# Side-chain swaps in a minibinder against trehalose-6-phosphate synthase

The target is trehalose-6-phosphate synthase from Niastella populi.

Target sequence: MDKRLFIVSSRLPITIDEENGVQPASGGLVTAINGYMRNSSQQQFSTVYWAGVPGCSKNTWSEKAENNIDPNFTYLPVFIKPAQYSGYYNGHANSLLWPLFHYFPSYAEYNADHYEQYGQVNVHFANTLLKHLLPGDTVWIHDYHLLALPQLLRNEMPEITIGFFLHIPFPSYEIFRLLPRS

Starting binder: MSRRSYYAVLAFDSGGNDDDAEELLFFLLLAVAIKKEEEEGAKIKSVRIVPISDNKIVVIIEFEV

Predicted complex (target, then binder):
């Protein structure tokens, strides 16, 4: 009846504006989820959290965003040191996983430090979520930036429902002409 | 210009819990698919449901733009 939903993405769907505070980011995901919340049973998910990296410092979050009440979501910021974020997001996720998932393995770059940073960031996400999760909660994890998170959560919370969403575009038809057949 | 395809891949693990959460997540996926169709002219080309175990399924949705 009173189900709780935790949406998790690499970044929060907001922008922090110096003059106006929290502004929703433009994008299909947040629009689609808001449409679902508006048209479906808000009654089935009584509380919806959204966890992710806020794109601002902890001080800016506390000053501009923490008191901003969104009608649909309670935001859970995950604060990551800039150097660690770069190895996680720009390195492992975007230089290795993105090329592999888009069938361009020749562009993929492995780096052991980026892989370690990717794992450490996924642990930071897990620790943030585990402070809030209760048995029977539902977690929806978005995209390849968080591939380790489902197992990290399951290891600690056997009685949660985990959904994982991966959105992969295929290369265009003309790119297939340049690649070996797989 | 040739057509583009892309996929939404979902993995669900209920952990033996109530199936209502999977249904709600499935409807959230449908909302994402509708948004993509509206923005890019994408159409759902196929949907495949792959059971992995008693508590785990994978849903693969192919879109064509």
């Amino acid at each position: 009846m009173d189900k709780r939903l935790f949406i998790v993405s690499s970044r929060l769907p907001i922008t922090i504006d110096e003059e106006n505070g929290v502004q929703p980011a433009s994008g299909g995901l947040v629009t689609a989820i808001n449409g679902y919340m508006r048209n479906s049973s808000q009654q089935q998910f009584s509380t919806v959290y959204w966890a992710g990296v806020p794109g601002c410092s902890k001080n800016t979050w506390s000053e501009k965003a923490e008191n901003n009440i969104d009608p649909n979501f309670t935001y859970l910021p995950v604060f990551i040191k800039p150097a660690q974020y770069s190895g996680y997001y720009n390195g492992h996720a975007n230089s290795l996983l993105w090329p592999l998932f888009h069938y361009f393995p020749s562009y993929a770059e492995y780096n052991a430090d980026h892989y370690e940073q990717y794992g450490q960031v996924n642990v930071h996400f897990a620790n943030t979520l585990l402070k809030h999760l209760l048995p029977g909660d539902t977690v929806w994890i978005h995209d390849y930036h968080l591939l380790a998170l489902p197992q990290l959560l399951r290891n600690e919370m056997p009685e949660i429902t985990i959904g994982f969403f991966l959105h992969i575009p295929f290369p265009s038809y003309e790119i297939f002409r340049l690649l070996p057949r797989s | 210009m040739s057509r583009r395809s892309y996929y939404a891949v979902l993995a669900f693990d209920s952990g033996g819990n109530d199936d209502d959460a999977e249904e709600l997540l499935f409807f959230l996926l449908l909302a994402v698919a509708i948004k993509k169709e509206e923005e890019e002219g994408a159409k759902i080309k196929s949907v495949r449901i792959v059971p992995i175990s008693d508590n785990k399924i994978v849903v693969i949705i192919e879109f064509e733009v």

All structures and outcomes here are computed predictions, and none has been measured in the laboratory.

## Design 1: Asp13 to Leu, Leu28 to Gly

Our calculations indicate that swapping binder Asp13 to Leu and Leu28 to Gly disfavors complex formation. Asp13, on the first strand, forms a salt bridge with target Arg154 and backbone hydrogen bonds with Arg154 and Ile162. Leu28, on the first helix, rests against target Tyr36. The variant has no reliable placement, and either the lost charge or the lost hydrophobic side chain could be responsible. The starting binder remains the current lead.

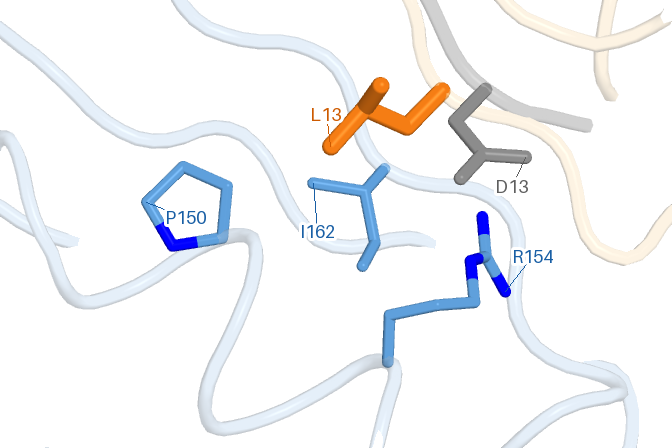
Binder Asp13 to Leu near target Pro150, Arg154 and Ile162, with the old side chain gray, the new one orange and target residues blue. Throughout, dashed lines are the polar contacts of just the one model drawn; a bond that most other predictions lack is treated as absent in the text.

## Design 2: Asp13 to Val, Leu25 to Asn

The thing to know about Asp13 to Val with Leu25 to Asn is that the pair is predicted to weaken the interaction. Valine cannot pair with the charge of target Arg154, and asparagine puts a polar amide where helix residue Leu25 meets target Thr138 and Trp140. Again the model cannot place the binder with confidence, and both swaps are dropped.

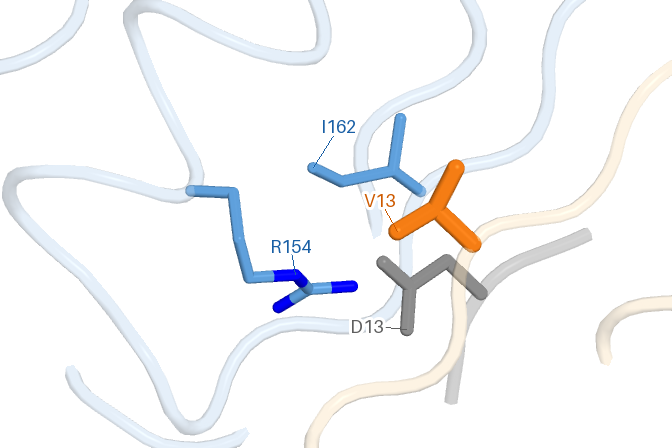
Binder Asp13 to Val near target Arg154 and Ile162.

## Design 3: Glu38 to Lys

Per the model, Glu38 to Lys probably boosts affinity. The glutamate, late in the helix, has no consistent partner, whereas the lysine lies against target Thr31. The binder also repositions: its Phe12 and Asn17 engage target Thr161 and its Asp20 reaches target Lys3, while its Ala21, Leu25 and Leu28 lose contacts. The gain may owe as much to this rearrangement as to the lysine's own contact. This design becomes the current lead.

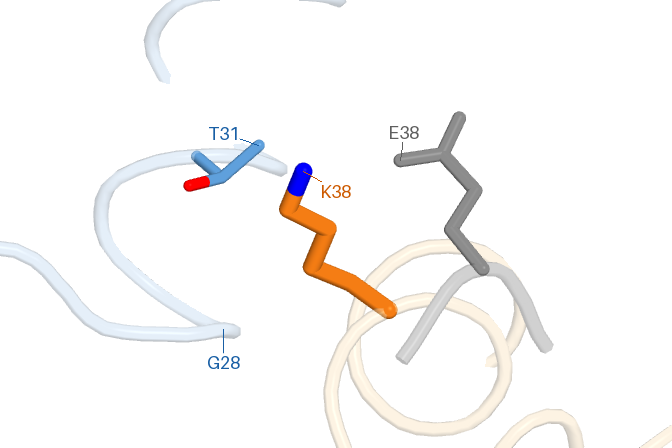
Binder Glu38 to Lys near target Gly28 and Thr31, with the old binder superposed on the new pose.

## Design 4: Tyr6 to Asp

With Tyr6 to Asp, predicted binding weakens sharply. The tyrosine, on the first strand, sits against target Pro169. Aspartate instead touches and hydrogen-bonds to target His167, and binder Leu10 loses target Phe165. A small charged group seems a poor substitute for a broad ring here, even with the added hydrogen bond. The swap is not kept.

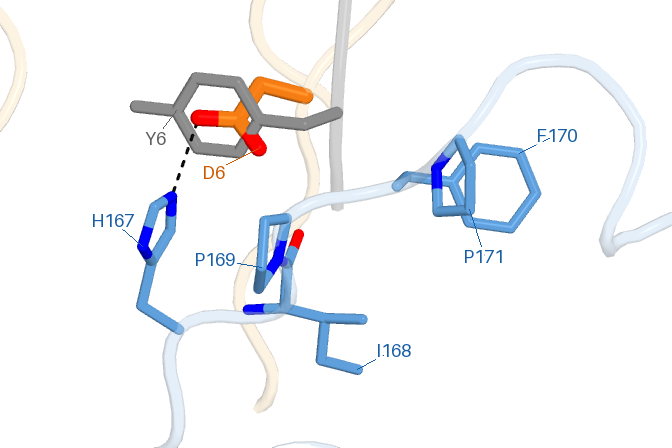
Binder Tyr6 to Asp beside target His167 through Pro171.

## Design 5: Asp20 to Gln

From what the model says, Asp20 to Gln likely diminishes binding. Near the start of the helix, Asp20 forms a salt bridge with target Lys3. Glutamine hydrogen-bonds to target Thr138 and the Gly136 backbone instead, and binder Glu23 takes over Lys3. Binder Phe12 and Asn17 both lose target Thr161, suggesting that the longer side chain unsettles its neighborhood. Asp20 stays.

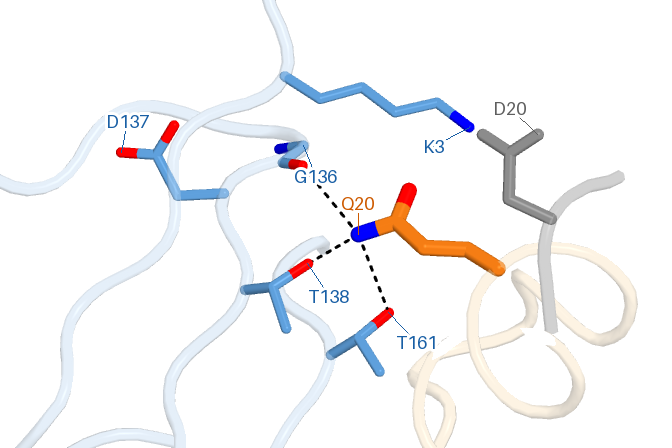
Binder Asp20 to Gln among target Lys3, Gly136, Asp137, Thr138 and Thr161.

## Design 6: Arg4 to Trp, Tyr7 to Leu, Asp13 to Asn

Relative to the current lead, combining Arg4 to Trp, Tyr7 to Leu and Asp13 to Asn seems to strongly disfavor the modelled complex. Loop residue Arg4 has no regular partner, but Tyr7 pairs with the target Ile168 backbone and contacts target Phe176. Leucine removes that tyrosine's ring, and asparagine removes the charge facing target Arg154. No dependable binding mode emerges, so the causes cannot be separated, and all three swaps are discarded.

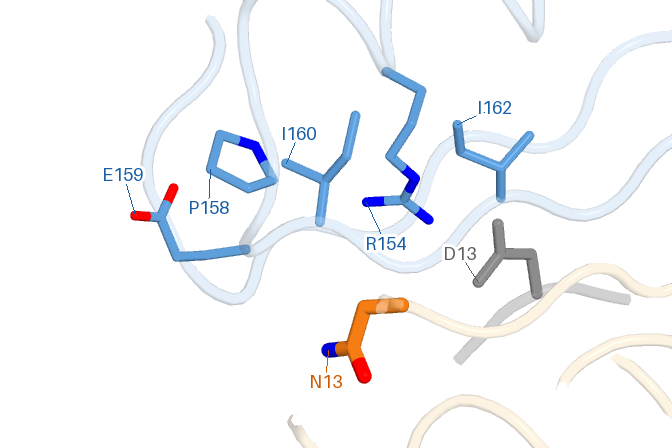
Binder Asp13 to Asn near target Arg154, Pro158, Glu159, Ile160 and Ile162, with the variant superposed on the earlier pose.

## Design 7: Glu23 to Lys, Val32 to Thr, Lys35 to Ser

Our calculations indicate that Glu23 to Lys, Val32 to Thr and Lys35 to Ser, all on the helix, together favor complex formation. Lys23 stays against target Gln44. Thr32 keeps the valine's contact with target Phe165 but not with Trp140. Ser35 remains beside target Gly28 and Leu29 and adds a hydrogen bond to the Leu29 backbone, as suits a short hydroxyl side chain. That bond may help, although no swap is tested alone. All three enter the current lead.

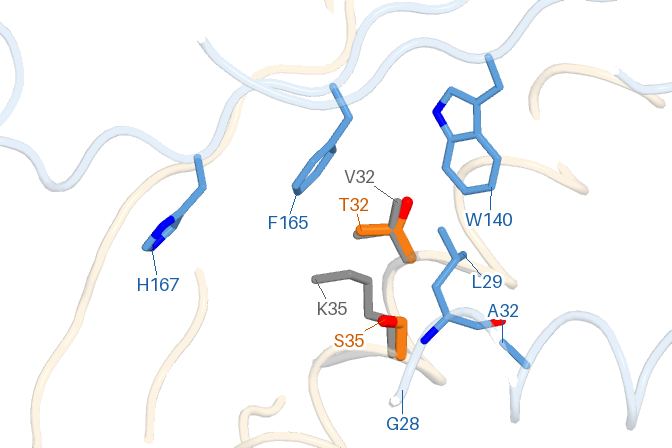
Binder Lys35 to Ser and Val32 to Thr near target Gly28, Leu29, Ala32, Trp140, Phe165 and His167.

## Design 8: Asp13 to Glu, Glu39 to Asp

The thing to know about Asp13 to Glu with Glu39 to Asp is that the pair is expected to strengthen the interaction. Glu13 preserves the salt bridge to target Arg154 and the backbone bonds. The shorter Asp39, in a loop, gives up a hydrogen bond to the target Gly28 backbone. As the binder resettles, its Val9 gains target Ile168, its Ser14 moves from target Thr161 to Arg154, and its Asp19 replaces Asp20 opposite target Lys3. Neither swap can be credited alone, and both carry forward into the current lead.

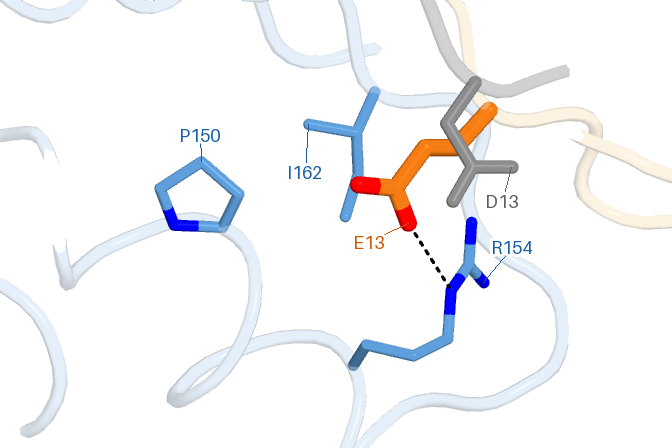
Binder Asp13 to Glu near target Pro150, Arg154 and Ile162.

## Design 9: Tyr6 to Asp, Asn17 to Ser, Glu22 to Leu

Per the model, Tyr6 to Asp, Asn17 to Ser and Glu22 to Leu together probably lower affinity substantially. Tyr6 now lies against target His167, whereas aspartate only grazes Ile168 and Pro169. Ser17 loses the asparagine's loop hydrogen bond to the target Glu159 backbone, and Leu22 cannot maintain the helix's salt bridge to target Lys3. Binder Asp19 also releases Lys3. Each loss could contribute, and the current lead stands.

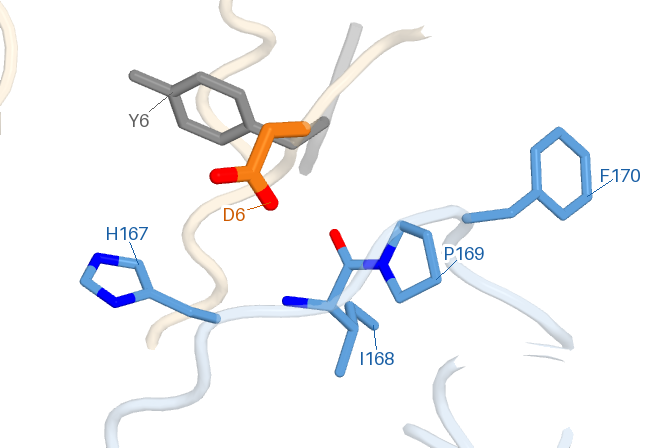
Binder Tyr6 to Asp beside target His167 through Phe170.

## Design 10: Tyr6 to Asp

With Tyr6 to Asp alone on the current lead, modelled binding weakens greatly. Once the ring against target His167 is gone, the binder has no trustworthy placement. This agrees with design 4 and shows that the swap can cause a large predicted loss without the other changes in design 9. Tyr6 stays.

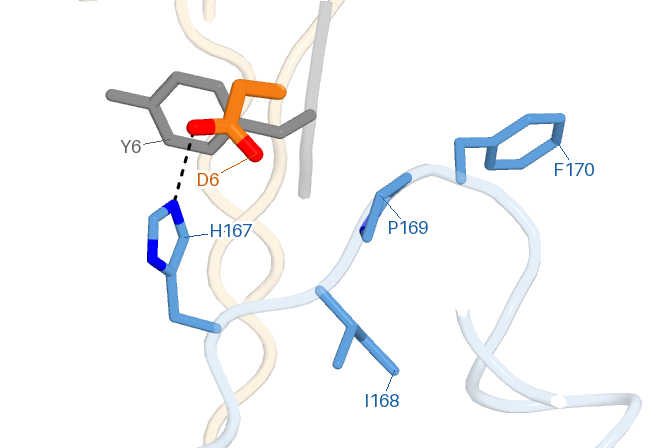
Binder Tyr6 to Asp near target His167, Ile168, Pro169 and Phe170.

## Design 11: Ser5 to Thr, Ala11 to Ser

From what the model says, Ser5 to Thr with Ala11 to Ser likely diminishes binding considerably. On the first strand, Ser5 skims target Pro169 and Thr5 skims Phe170, while Ser11 retains the backbone bond to target Phe164. These small local changes do not explain the result. The binder does move, and its Val9, Ser14 and Asn17 lose target Ile168, Arg154 and Glu159, respectively. Neither swap is retained.

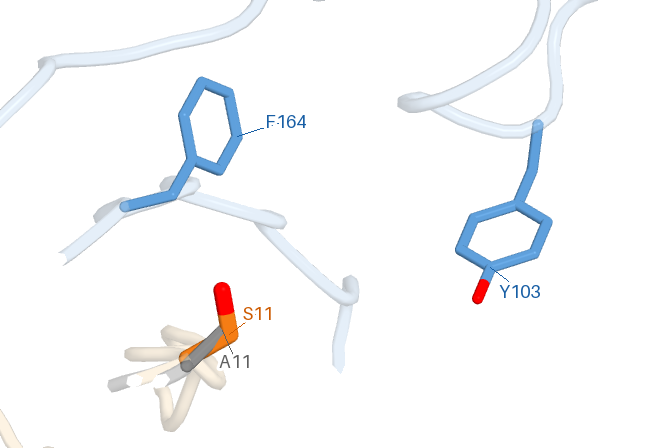
Binder Ala11 to Ser near target Tyr103 and Phe164.

## Design 12: Asp19 to Ser

Relative to the current lead, Asp19 to Ser is predicted to disfavor complex formation markedly. This loop aspartate forms a salt bridge with target Lys3, while neutral serine finds no lasting partner. Binder Glu22 loses Lys3 too, and binder Asn17 and Lys23 lose hydrogen bonds to the target backbone. Asp19 may therefore anchor a wider polar network, and it remains in place.

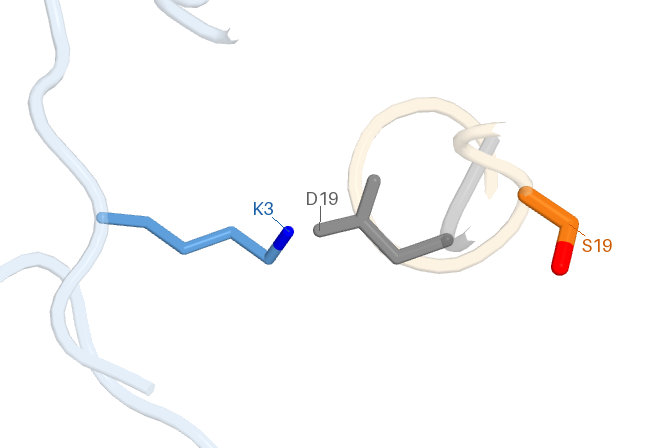
Binder Asp19 to Ser near target Lys3.

## Design 13: Ser5 to Thr, Ala31 to Ile

Our calculations indicate that Ser5 to Thr with Ala31 to Ile disfavors complex formation. Thr5 loses the serine's faint contact with target Pro169. On the helix, Ala31 sits against target Phe165, but isoleucine meets target Ala32, Ile33, Tyr36 and Trp140 instead. The binder moves, and its Val9, Phe12 and Ser14 lose contacts. The added bulk may displace the helix, although Thr5 could also matter. The pair is dropped.

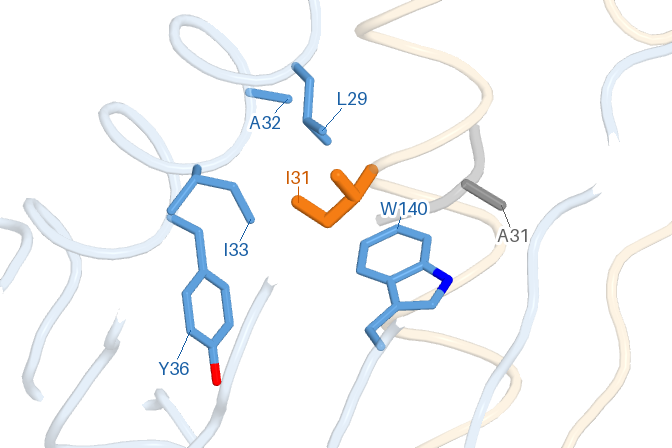
Binder Ala31 to Ile among target Leu29, Ala32, Ile33, Tyr36 and Trp140, with the old binder superposed on the new pose.

## Design 14: Tyr7 to Phe, Ile34 to Val, Val58 to Thr

The thing to know about Tyr7 to Phe, Ile34 to Val and Val58 to Thr is that together they greatly weaken the predicted interaction. Phenylalanine removes the hydroxyl from a ring lying against target Phe170. Valine shortens Ile34, a helix residue nestled among target Leu29, Ala32, Trp140, His142 and Phe165. Val58, on the third strand, lies outside the interface, so threonine might affect the fold. The model settles on no credible complex, leaving the cause open and the current lead unchanged.

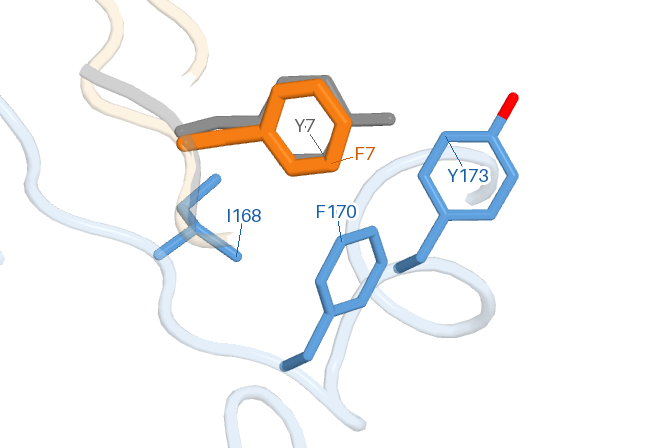
Binder Tyr7 to Phe near target Ile168, Phe170 and Tyr173.

## Design 15: Asp20 to Glu

Per the model, Asp20 to Glu probably lowers affinity steeply. Asp20 now hydrogen-bonds to target Thr161, whereas glutamate only brushes target Gln44 in a different binding arrangement. The charge is conserved, so this result and the earlier glutamine both suggest that the position needs a short side chain. The swap is rejected.

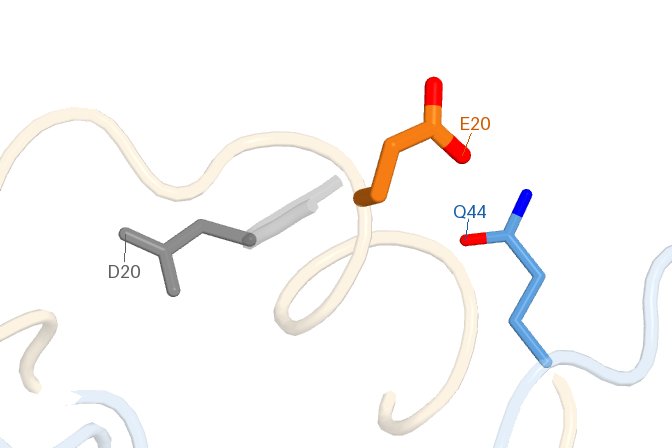
Binder Asp20 to Glu near target Gln44, with the old binder superposed on the new pose.

## Design 16: Ala31 to Ile

With Ala31 to Ile alone, computed binding weakens sharply. Isoleucine trades the alanine's contact with target Phe165 for target Ala32 and Tyr36, and binder Ile34 loses target Trp140 and His142. As in design 13, the branched side chain appears to gain contacts at the expense of other binder residues. Why the loss is milder alongside Thr5 is unclear. Ala31 stays.

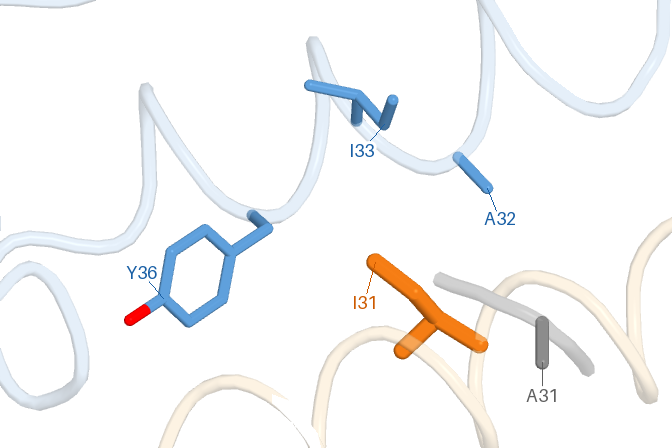
Binder Ala31 to Ile near target Ala32, Ile33 and Tyr36, with the old binder superposed on the new pose.

## Design 17: Ala8 to Gly, Phe27 to Asp

From what the model says, Ala8 to Gly with Phe27 to Asp likely diminishes binding severely. On the strand, glycine lacks the methyl group resting on target Phe165 and makes only glancing contact. On the helix, Phe27 lies among target Thr138, Trp140, Ile162 and Gly163, a largely nonpolar patch that aspartate fails to engage. The binder slides, losing polar links to target Arg154, Thr161 and Lys3. Both swaps plausibly cost hydrophobic contact, and neither is kept.

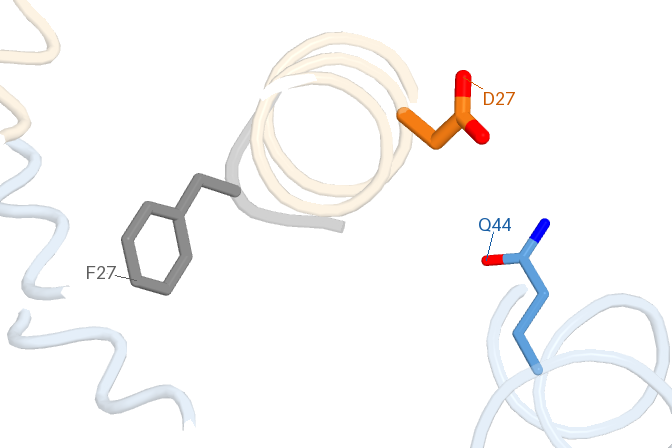
Binder Phe27 to Asp near target Gln44, with the old binder superposed on the new pose.

## The best design

Design 8 is best overall, with a confidently modelled interface and much better predicted binding than the start. It carries Asp13 to Glu, Glu23 to Lys, Val32 to Thr, Lys35 to Ser, Glu38 to Lys and Glu39 to Asp.

Final binder: MSRRSYYAVLAFESGGNDDDAEKLLFFLLLATAISKEKDEGAKIKSVRIVPISDNKIVVIIEFEV

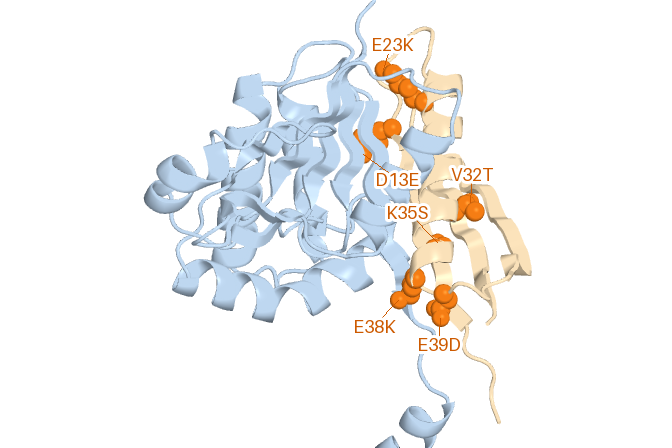
The whole final complex, with the target pale blue, the binder pale orange and side chains that differ from the start as orange spheres.

## What this target wants from a binder

The predictions favor a strand whose positions 7, 9, 11 and 13 pair with the backbone of target Ile168, Leu166, Phe164 and Ile162. They favor tyrosine at binder position 6, against target His167, and are consistent with an acidic position 13 facing target Arg154, although that position never changes alone.

On the helix, the preferred model places binder Phe27, Leu30 and Ile34 around target Trp140, with a small Ala31 against target Phe165. Binder Ser35 and Lys38 both end up at target His167. At the helix's other end, binder Asp19 and Glu22 pair with target Lys3, while binder Asp20 and Lys23 hydrogen-bond to target Thr161.

The single swaps argue against aspartate at binder position 6, loss of the acid at 19, a longer side chain at 20 and added bulk at 31. Combined swaps suggest, less firmly, keeping Tyr7, Phe27 and Ile34. Even conservative swaps can be costly in these predictions, which generally favor preserving the fit of strand and helix over adding contacts at one residue.